The target is a single-stranded DNA-binding protein from Cellulosilyticum.

Target sequence: MNQVNLMGNVTRDLELKESATHHKYVQFVLAVNPIGSKDRSADFINMVAFGTQAERLSSYVQKGTKLAVSGHLASESYVNKDGAQRTSTNVVIETFELVGKNKSKVKEEAVEA

Starting minibinder sequence: SSPAARRDLRNLVSNFMNYMNAVESRAEAEAAFREFMSDLRRRARAAGVSPEFTREHEDIMQNVFDDQMEELAAREAQ

Here is the predicted structure of the unmutated complex.
Amino acid sequence: MNQVNLMGNVTRDLELKESATHHKYVQFVLAVNPIGSKDRSADFINMVAFGTQAERLSSYVQKGTKLAVSGHLASESYVNKDGAQRTSTNVVIETFELVGKNKSKVKEEAVEA
Amino acid sequence: SSPAARRDLRNLVSNFMNYMNAVESRAEAEAAFREFMSDLRRRARAAGVSPEFTREHEDIMQNVFDDQMEELAAREAQ
């Protein structure tokens, strides 16, 4: 089982990316405070989303937006130019929800069926 | 193709994005792109992932590479 649930704040405005064949993706950093900490700095977690989730994130999320994220860890090891082994780890988003007052903005843009 | 195989390809692409953010030279970026693209294709073949899904992720990797090459060129001009 590989599943992660995180809550935190987006550290900068998102830039929705699109390939030449119109496949959408986004990457950003989520600032997550450790549980029970008053004075600890946030953990900065690399996030990636593809397709519909990337579009939704770009539409609803800006710097400072608080998110509840469900996804999974992606980890890959590689050897850099100096021969040292490195591990890259990030979260691939499966679903997310806005937390708090940001929800009200979504209702203003609803489209009639 | 299985959901696990498709997830594995997306994980590889997401880690490529993270790796490309840290490259310092065009030569390093080119080598990484070649290695990750080869790995993507090998995993897709081994797992029987559809050609359409594979091409989608190849295209994303190409765009990530192109963006980073543009960024590296801009840094050299400063």
């Amino acid at each position: 089982m590989n599943q992660v649930n995180l809550m935190g704040n987006v550290t900068r405005d998102l830039e929705l990316k699109e390939s030449a064949t119109h496949h959408k993706y986004v990457q950003f950093v989520l600032a997550v405070n450790p549980i029970g900490s008053k004075d600890r700095s946030a953990d900065f977690i690399n996030m990636v989303a593809f397709g519909t989730q990337a579009e939704r994130l770009s539409s609803y999320v800006q710097k400072g937006t608080k998110l509840a994220v469900s996804g999974h860890l992606a980890s890959e090891s590689y050897v850099n130019k100096d021969g040292a082994q490195r591990t890259s780890t990030n979260v691939v988003i499966e679903t997310f929800e806005l937390v708090g007052k940001n929800k009200s903005k979504v209702k203003e843009e609803a489209v009639e069926a | 193709s299985s959901p696990a195989a498709r997830r594995d390809l997306r994980n590889l692409v997401s880690n490529f994005m993270n790796y490309m953010n840290a490259v310092e030279s065009r030569a390093e970026a080119e080598a990484a792109f070649r290695e990750f693209m080869s790995d993507l294709r090998r995993r897709a073949r081994a797992a029987g992932v559809s050609p359409e899904f594979t091409r989608e992720h190849e295209d994303i990797m190409q765009n990530v590479f192109d963006d980073q090459m543009e960024e590296l060129a801009a840094r050299e001009a400063q």

Every structure and every change in binding described here is predicted rather than measured.

Problem: Is changing the binder's serine 14 to threonine a good or bad idea?

Solution: Bad idea; predicted binding drops sharply. In the template, the best design so far, Ser14 on helix 1 lies against the target's Val48 and Phe50 and hydrogen-bonds to Asn90. The variant has no reliable docking position, suggesting too little room for an extra methyl group.

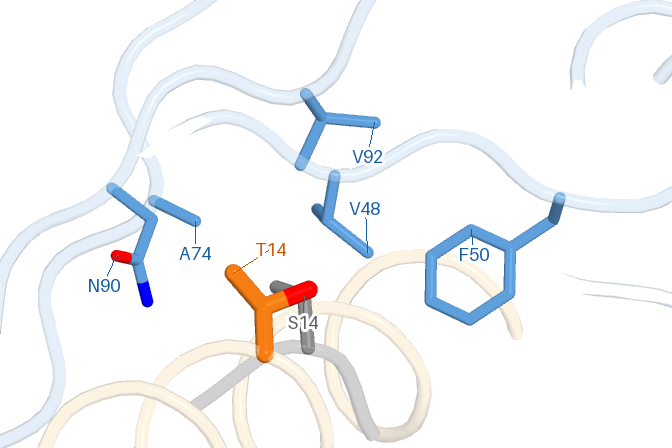
Serine 14 to threonine near Val48, Phe50 and Asn90, with the old side chain gray, the new one orange and target residues blue. In every panel, a dashed line is a polar contact in that particular model; some don't hold up in repeat predictions, and the text doesn't count them.

Problem: Could you say whether valine 64 to methionine is favourable?

Solution: No, it is predicted to be strongly unfavourable. Val64, on helix 3, rests on the target's Tyr25. With methionine, no convincing complex forms, so this ring may need a compact neighbour.

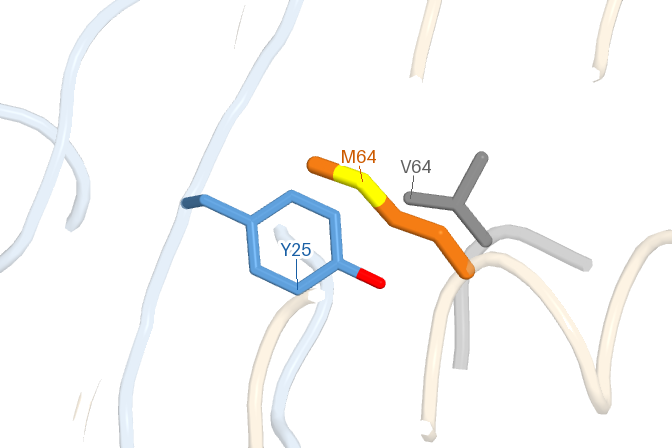
Valine 64 to methionine beside the target's Tyr25.

Problem: Would arginine 7 to phenylalanine, arginine 43 to tryptophan and glutamate 56 to aspartate together help or hurt?

Solution: Hurt, and badly, in the prediction. Arg7 on helix 1 hydrogen-bonds to the target's His72 and Asn2 backbone, Arg43 on helix 2 forms a salt bridge with its Glu76, and Glu56 on helix 3 touches its His23. The variant's placement is uncertain. Aromatic rings cannot replace the arginines' charge, but no single change can be blamed.

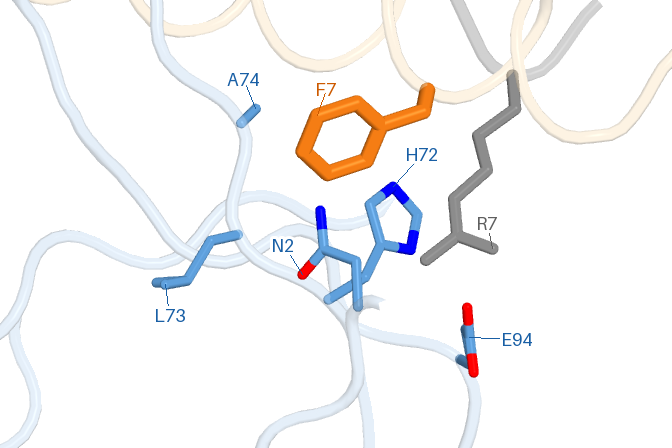
Arginine 7 to phenylalanine, overlaid on the template's pose near the target's Asn2 and His72.

Problem: Would leucine 12 to histidine make the binder hold the target any differently?

Solution: Yes, it is expected to bind more strongly. Leu12 on helix 1 merely leans on the target's Glu76, whereas histidine hydrogen-bonds to it, probably a better match for a carboxylate. The binder's Phe16 also gains contact with the target's Tyr78, while its Met17 loses the target's Val48. This variant becomes the template.

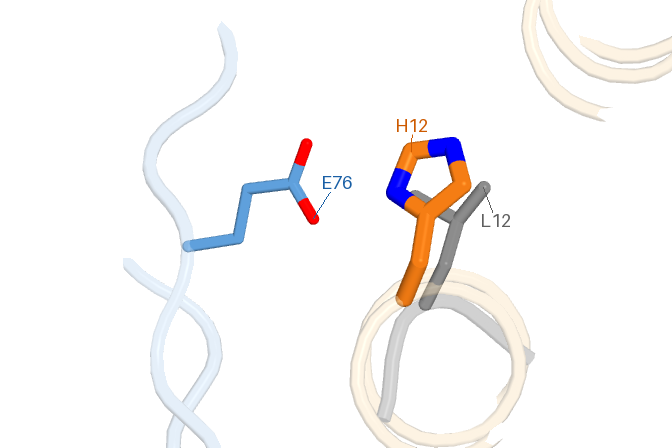
Leucine 12 to histidine beside the target's Glu76.

Problem: Asparagine 15 to aspartate, serine 25 to tryptophan and aspartate 67 to glutamate: gain, loss or wash?

Solution: A large predicted loss. Asn15 on helix 1 sits against the target's Ala74, Ser75 and Glu76 and hydrogen-bonds with Ser88 and Asn90. The binder's Ser25, in a loop, has no lasting contact, and its Asp67 on helix 3 pairs with the target's Lys17. The variant does not dock reliably. Repulsion between Asp15 and Glu76 is plausible but untested alone.

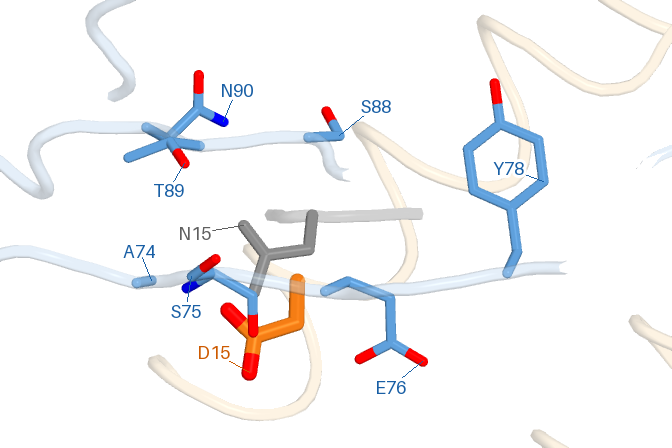
Asparagine 15 to aspartate near the target's Glu76, Ser88 and Asn90.

Problem: Would tyrosine 19 to arginine be a step backward?

Solution: Yes, computed binding worsens greatly. Tyr19 on helix 1 packs against the target's Tyr78 and Arg86. Arginine gives up the ring and brings positive charge near Arg86, which may explain why no clear binding position emerges.

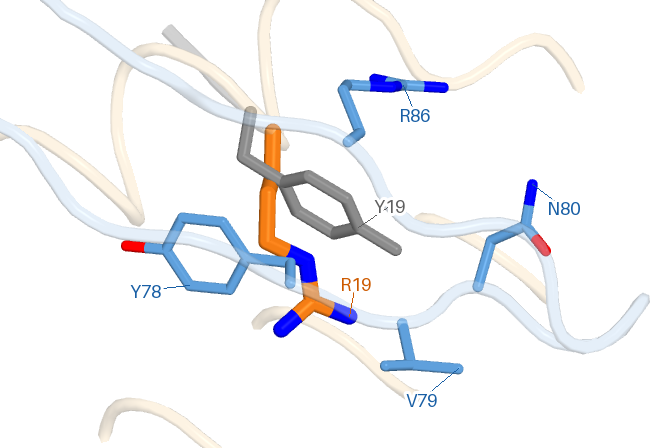
Tyrosine 19 to arginine, overlaid on the template's pose near the target's Tyr78 and Arg86.

Problem: Glutamate 28 to aspartate: good idea or bad?

Solution: Bad idea; predicted affinity falls. Glu28 on helix 2 lies against the target's Lys81, which the shorter aspartate only grazes, so reach seems to matter. Hydrogen bonds also shift along helix 1, where Asn18 gains bonds to the target's Ser88 and Asn90, and Phe16 loses one to its Tyr78.

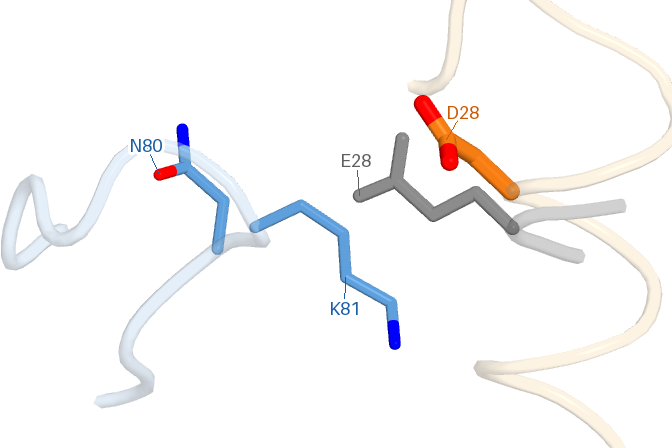
Glutamate 28 to aspartate near the target's Asn80 and Lys81.

Problem: Is asparagine 11 to tyrosine a favourable change?

Solution: No, it is modelled as very unfavourable. Asn11 on helix 1 hydrogen-bonds to the target's His72 and touches Ala74. The tyrosine variant cannot be placed with confidence, perhaps because its ring is too large to lie so close to these strands.

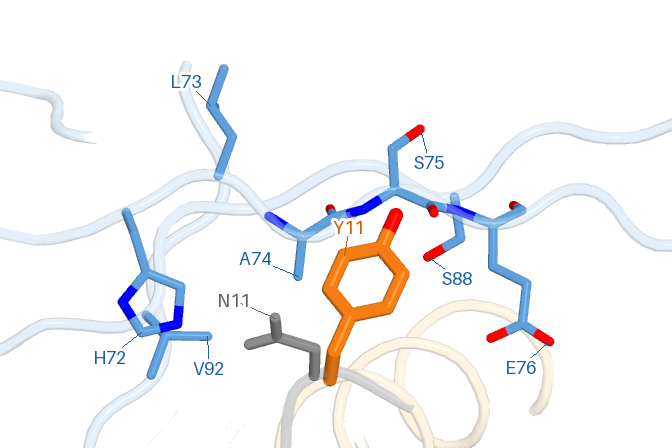
Asparagine 11 to tyrosine, overlaid on the template's pose near the target's His72 and Ala74.

Problem: Would arginine 10 to valine help or hurt?

Solution: Hurt, heavily, by prediction. Arg10 on helix 1 lies against the target's Phe50, and valine leaves the complex poorly defined. Arginine's long chain and flat, charged tip can both suit an aromatic ring, and valine has neither.

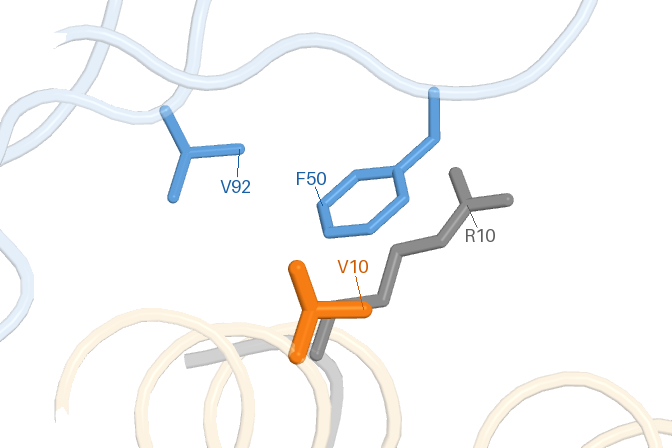
Arginine 10 to valine near the target's Phe50 and Val92.

Problem: Would valine 64 to histidine alter binding?

Solution: Yes, it is predicted to be much weaker. Valine's contact with the target's Tyr25 gives way to an unsettled complex. Since methionine also fails, a small nonpolar side chain appears to fit best.

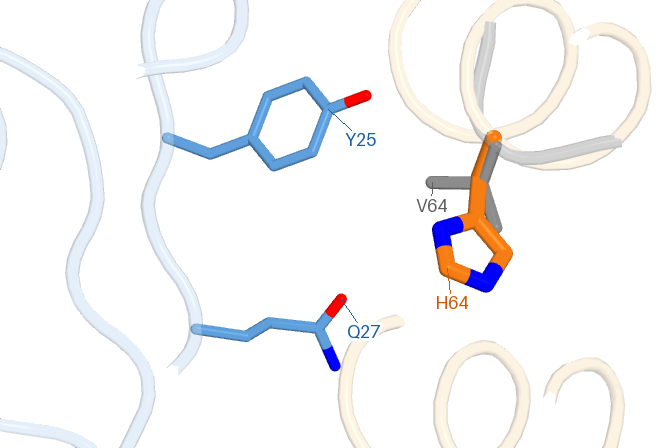
Valine 64 to histidine, overlaid on the template's pose near the target's Tyr25 and Gln27.

Problem: A quick check on arginine 10 to leucine: gain, loss or wash?

Solution: A steep computed loss. Leucine is longer than valine, yet this variant also lacks a dependable docking position. Hydrophobic bulk alone apparently cannot replace arginine against the target's Phe50.

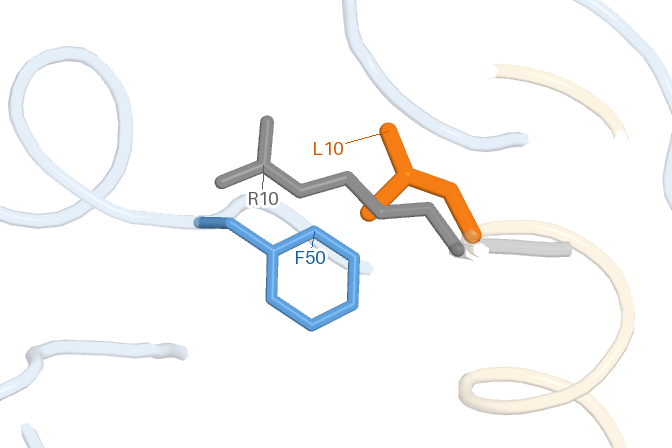
Arginine 10 to leucine beside the target's Phe50.

Problem: Would tyrosine 19 to phenylalanine be a step backward?

Solution: No, a predicted step forward. The ring keeps the target's Tyr78 and Arg86 and now also touches Glu76, Thr87 and Ser88. Dropping the hydroxyl may let it settle closer. The binder's Met17 regains the target's Val48, although its Asn15 and Phe16 each lose a backbone hydrogen bond. This becomes the template.

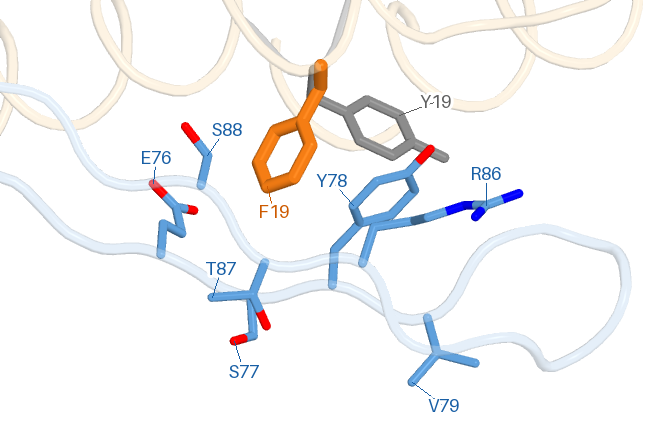
Tyrosine 19 to phenylalanine among the target's Glu76, Tyr78, Arg86, Thr87 and Ser88.

Problem: Arginine 10 to tyrosine: good idea or bad?

Solution: Bad idea; expected binding falls steeply. A ring might seem a natural partner for the target's Phe50, but no trustworthy complex results. With three uncharged replacements failing, arginine's charge or reach may matter, though its one contact does not settle which.

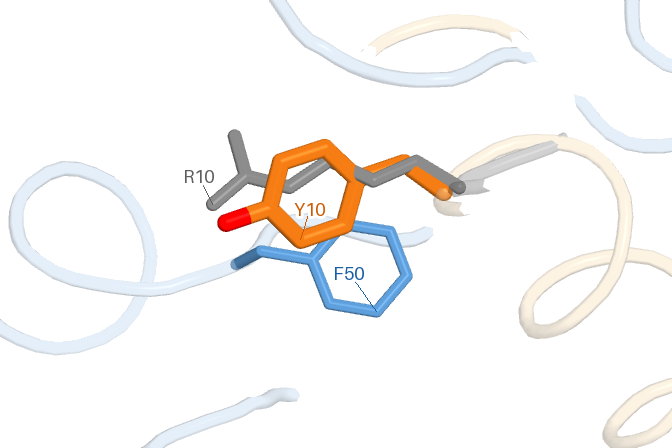
Arginine 10 to tyrosine beside the target's Phe50.

Problem: Could you say whether serine 14 to lysine, asparagine 15 to glutamine and glutamate 35 to isoleucine are favourable together?

Solution: No, they are highly unfavourable in the prediction. The binder docks differently. Position 14 loses its hold on the target's Val48 and Asn90, and position 15 trades bonds to Ser88 and Asn90 for a faint contact with Asn5. Position 35 on helix 2, formerly brushing the target's Tyr78 and Val79, now meets Ala68 to Ser70 and Thr95 to Glu97. Longer side chains may crowd helix 1 out, but the causes cannot be separated.

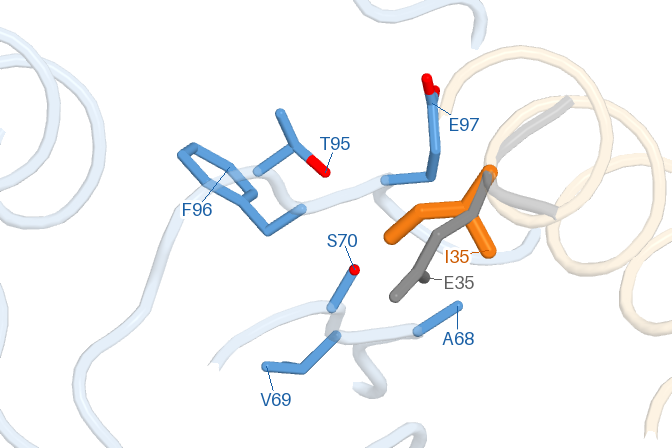
Glutamate 35 to isoleucine near the target's Val69 and Phe96, with the template overlaid on the variant's pose.

Problem: Would asparagine 11 to aspartate, serine 14 to alanine and aspartate 67 to glutamate help or hurt?

Solution: Help, according to the prediction. Asp11 keeps the contacts with the target's His72 and Ala74. Ala14 retains Val48 and the backbone hydrogen bond to Asn90, and packs against Phe50 instead of Asn90, a plausible fit for a small nonpolar group. Glu67 preserves the salt bridge to the target's Lys17 and also lies against it. Credit belongs to the set, and all three enter the template.

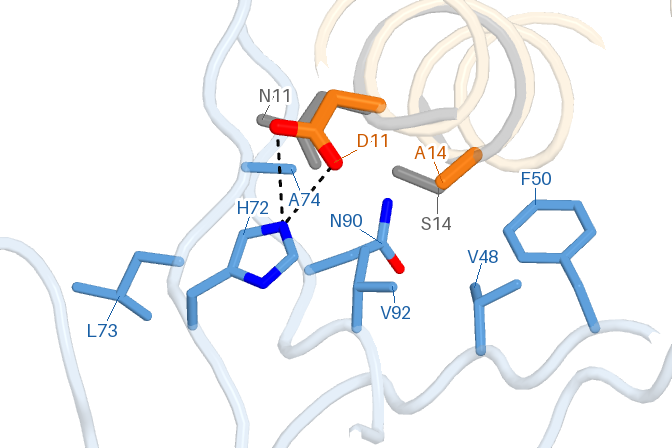
Serine 14 to alanine and asparagine 11 to aspartate near the target's Val48, Phe50, His72 and Asn90.

Problem: Would asparagine 15 to leucine, phenylalanine 19 to tyrosine and asparagine 21 to glutamine change binding?

Solution: Yes, it is predicted to be far weaker. Leu15 touches the target's Ala74 to Glu76 but cannot make asparagine's side-chain hydrogen bonds to Ser88 and Asn90. Tyr19 keeps only the target's Tyr78, and Gln21 on helix 1 just brushes Gln27, to which Asn21 was bonded. The binder's His12 also loses its bond to Glu76. Tyrosine has already fared worse than phenylalanine here, but each change's share is unknown.

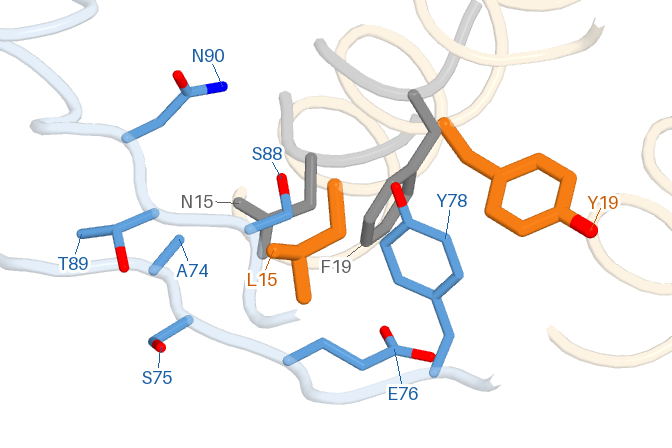
Asparagine 15 to leucine and phenylalanine 19 to tyrosine near the target's Glu76, Tyr78, Ser88 and Asn90.

The best design carries Asp11, His12, Ala14, Phe19 and Glu67, and is predicted to bind far better than the start.

Final sequence: SSPAARRDLRDHVANFMNFMNAVESRAEAEAAFREFMSDLRRRARAAGVSPEFTREHEDIMQNVFDEQMEELAAREAQ

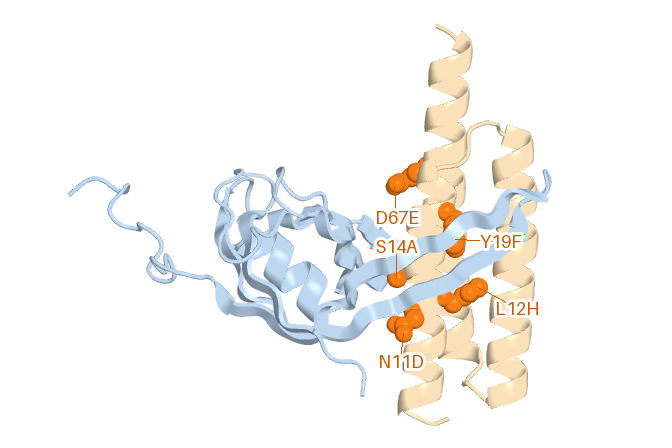
The final complex, with the target pale blue, the binder pale orange and changed side chains as orange spheres.

The predictions favor a binder whose first helix fits closely against the target's strands. That means arginine at 10 against the target's Phe50, a small polar residue at 11 for His72, histidine at 12 for Glu76, a very small residue at 14 beside Val48, and phenylalanine at 19 by Tyr78 and Arg86. Asparagine at 15 appears worth keeping for its bonds to Ser88 and Asn90, though it is never changed alone.

On the other helices, they favor glutamate at 28, which in the final design reaches the target's Asn80 and Arg86, compact valine at 64 on Tyr25, and an acidic residue at 67 for Lys17. They argue against added bulk at binder positions 11, 14 and 64, uncharged replacements at 10, positive charge at 19 and a shorter side chain at 28.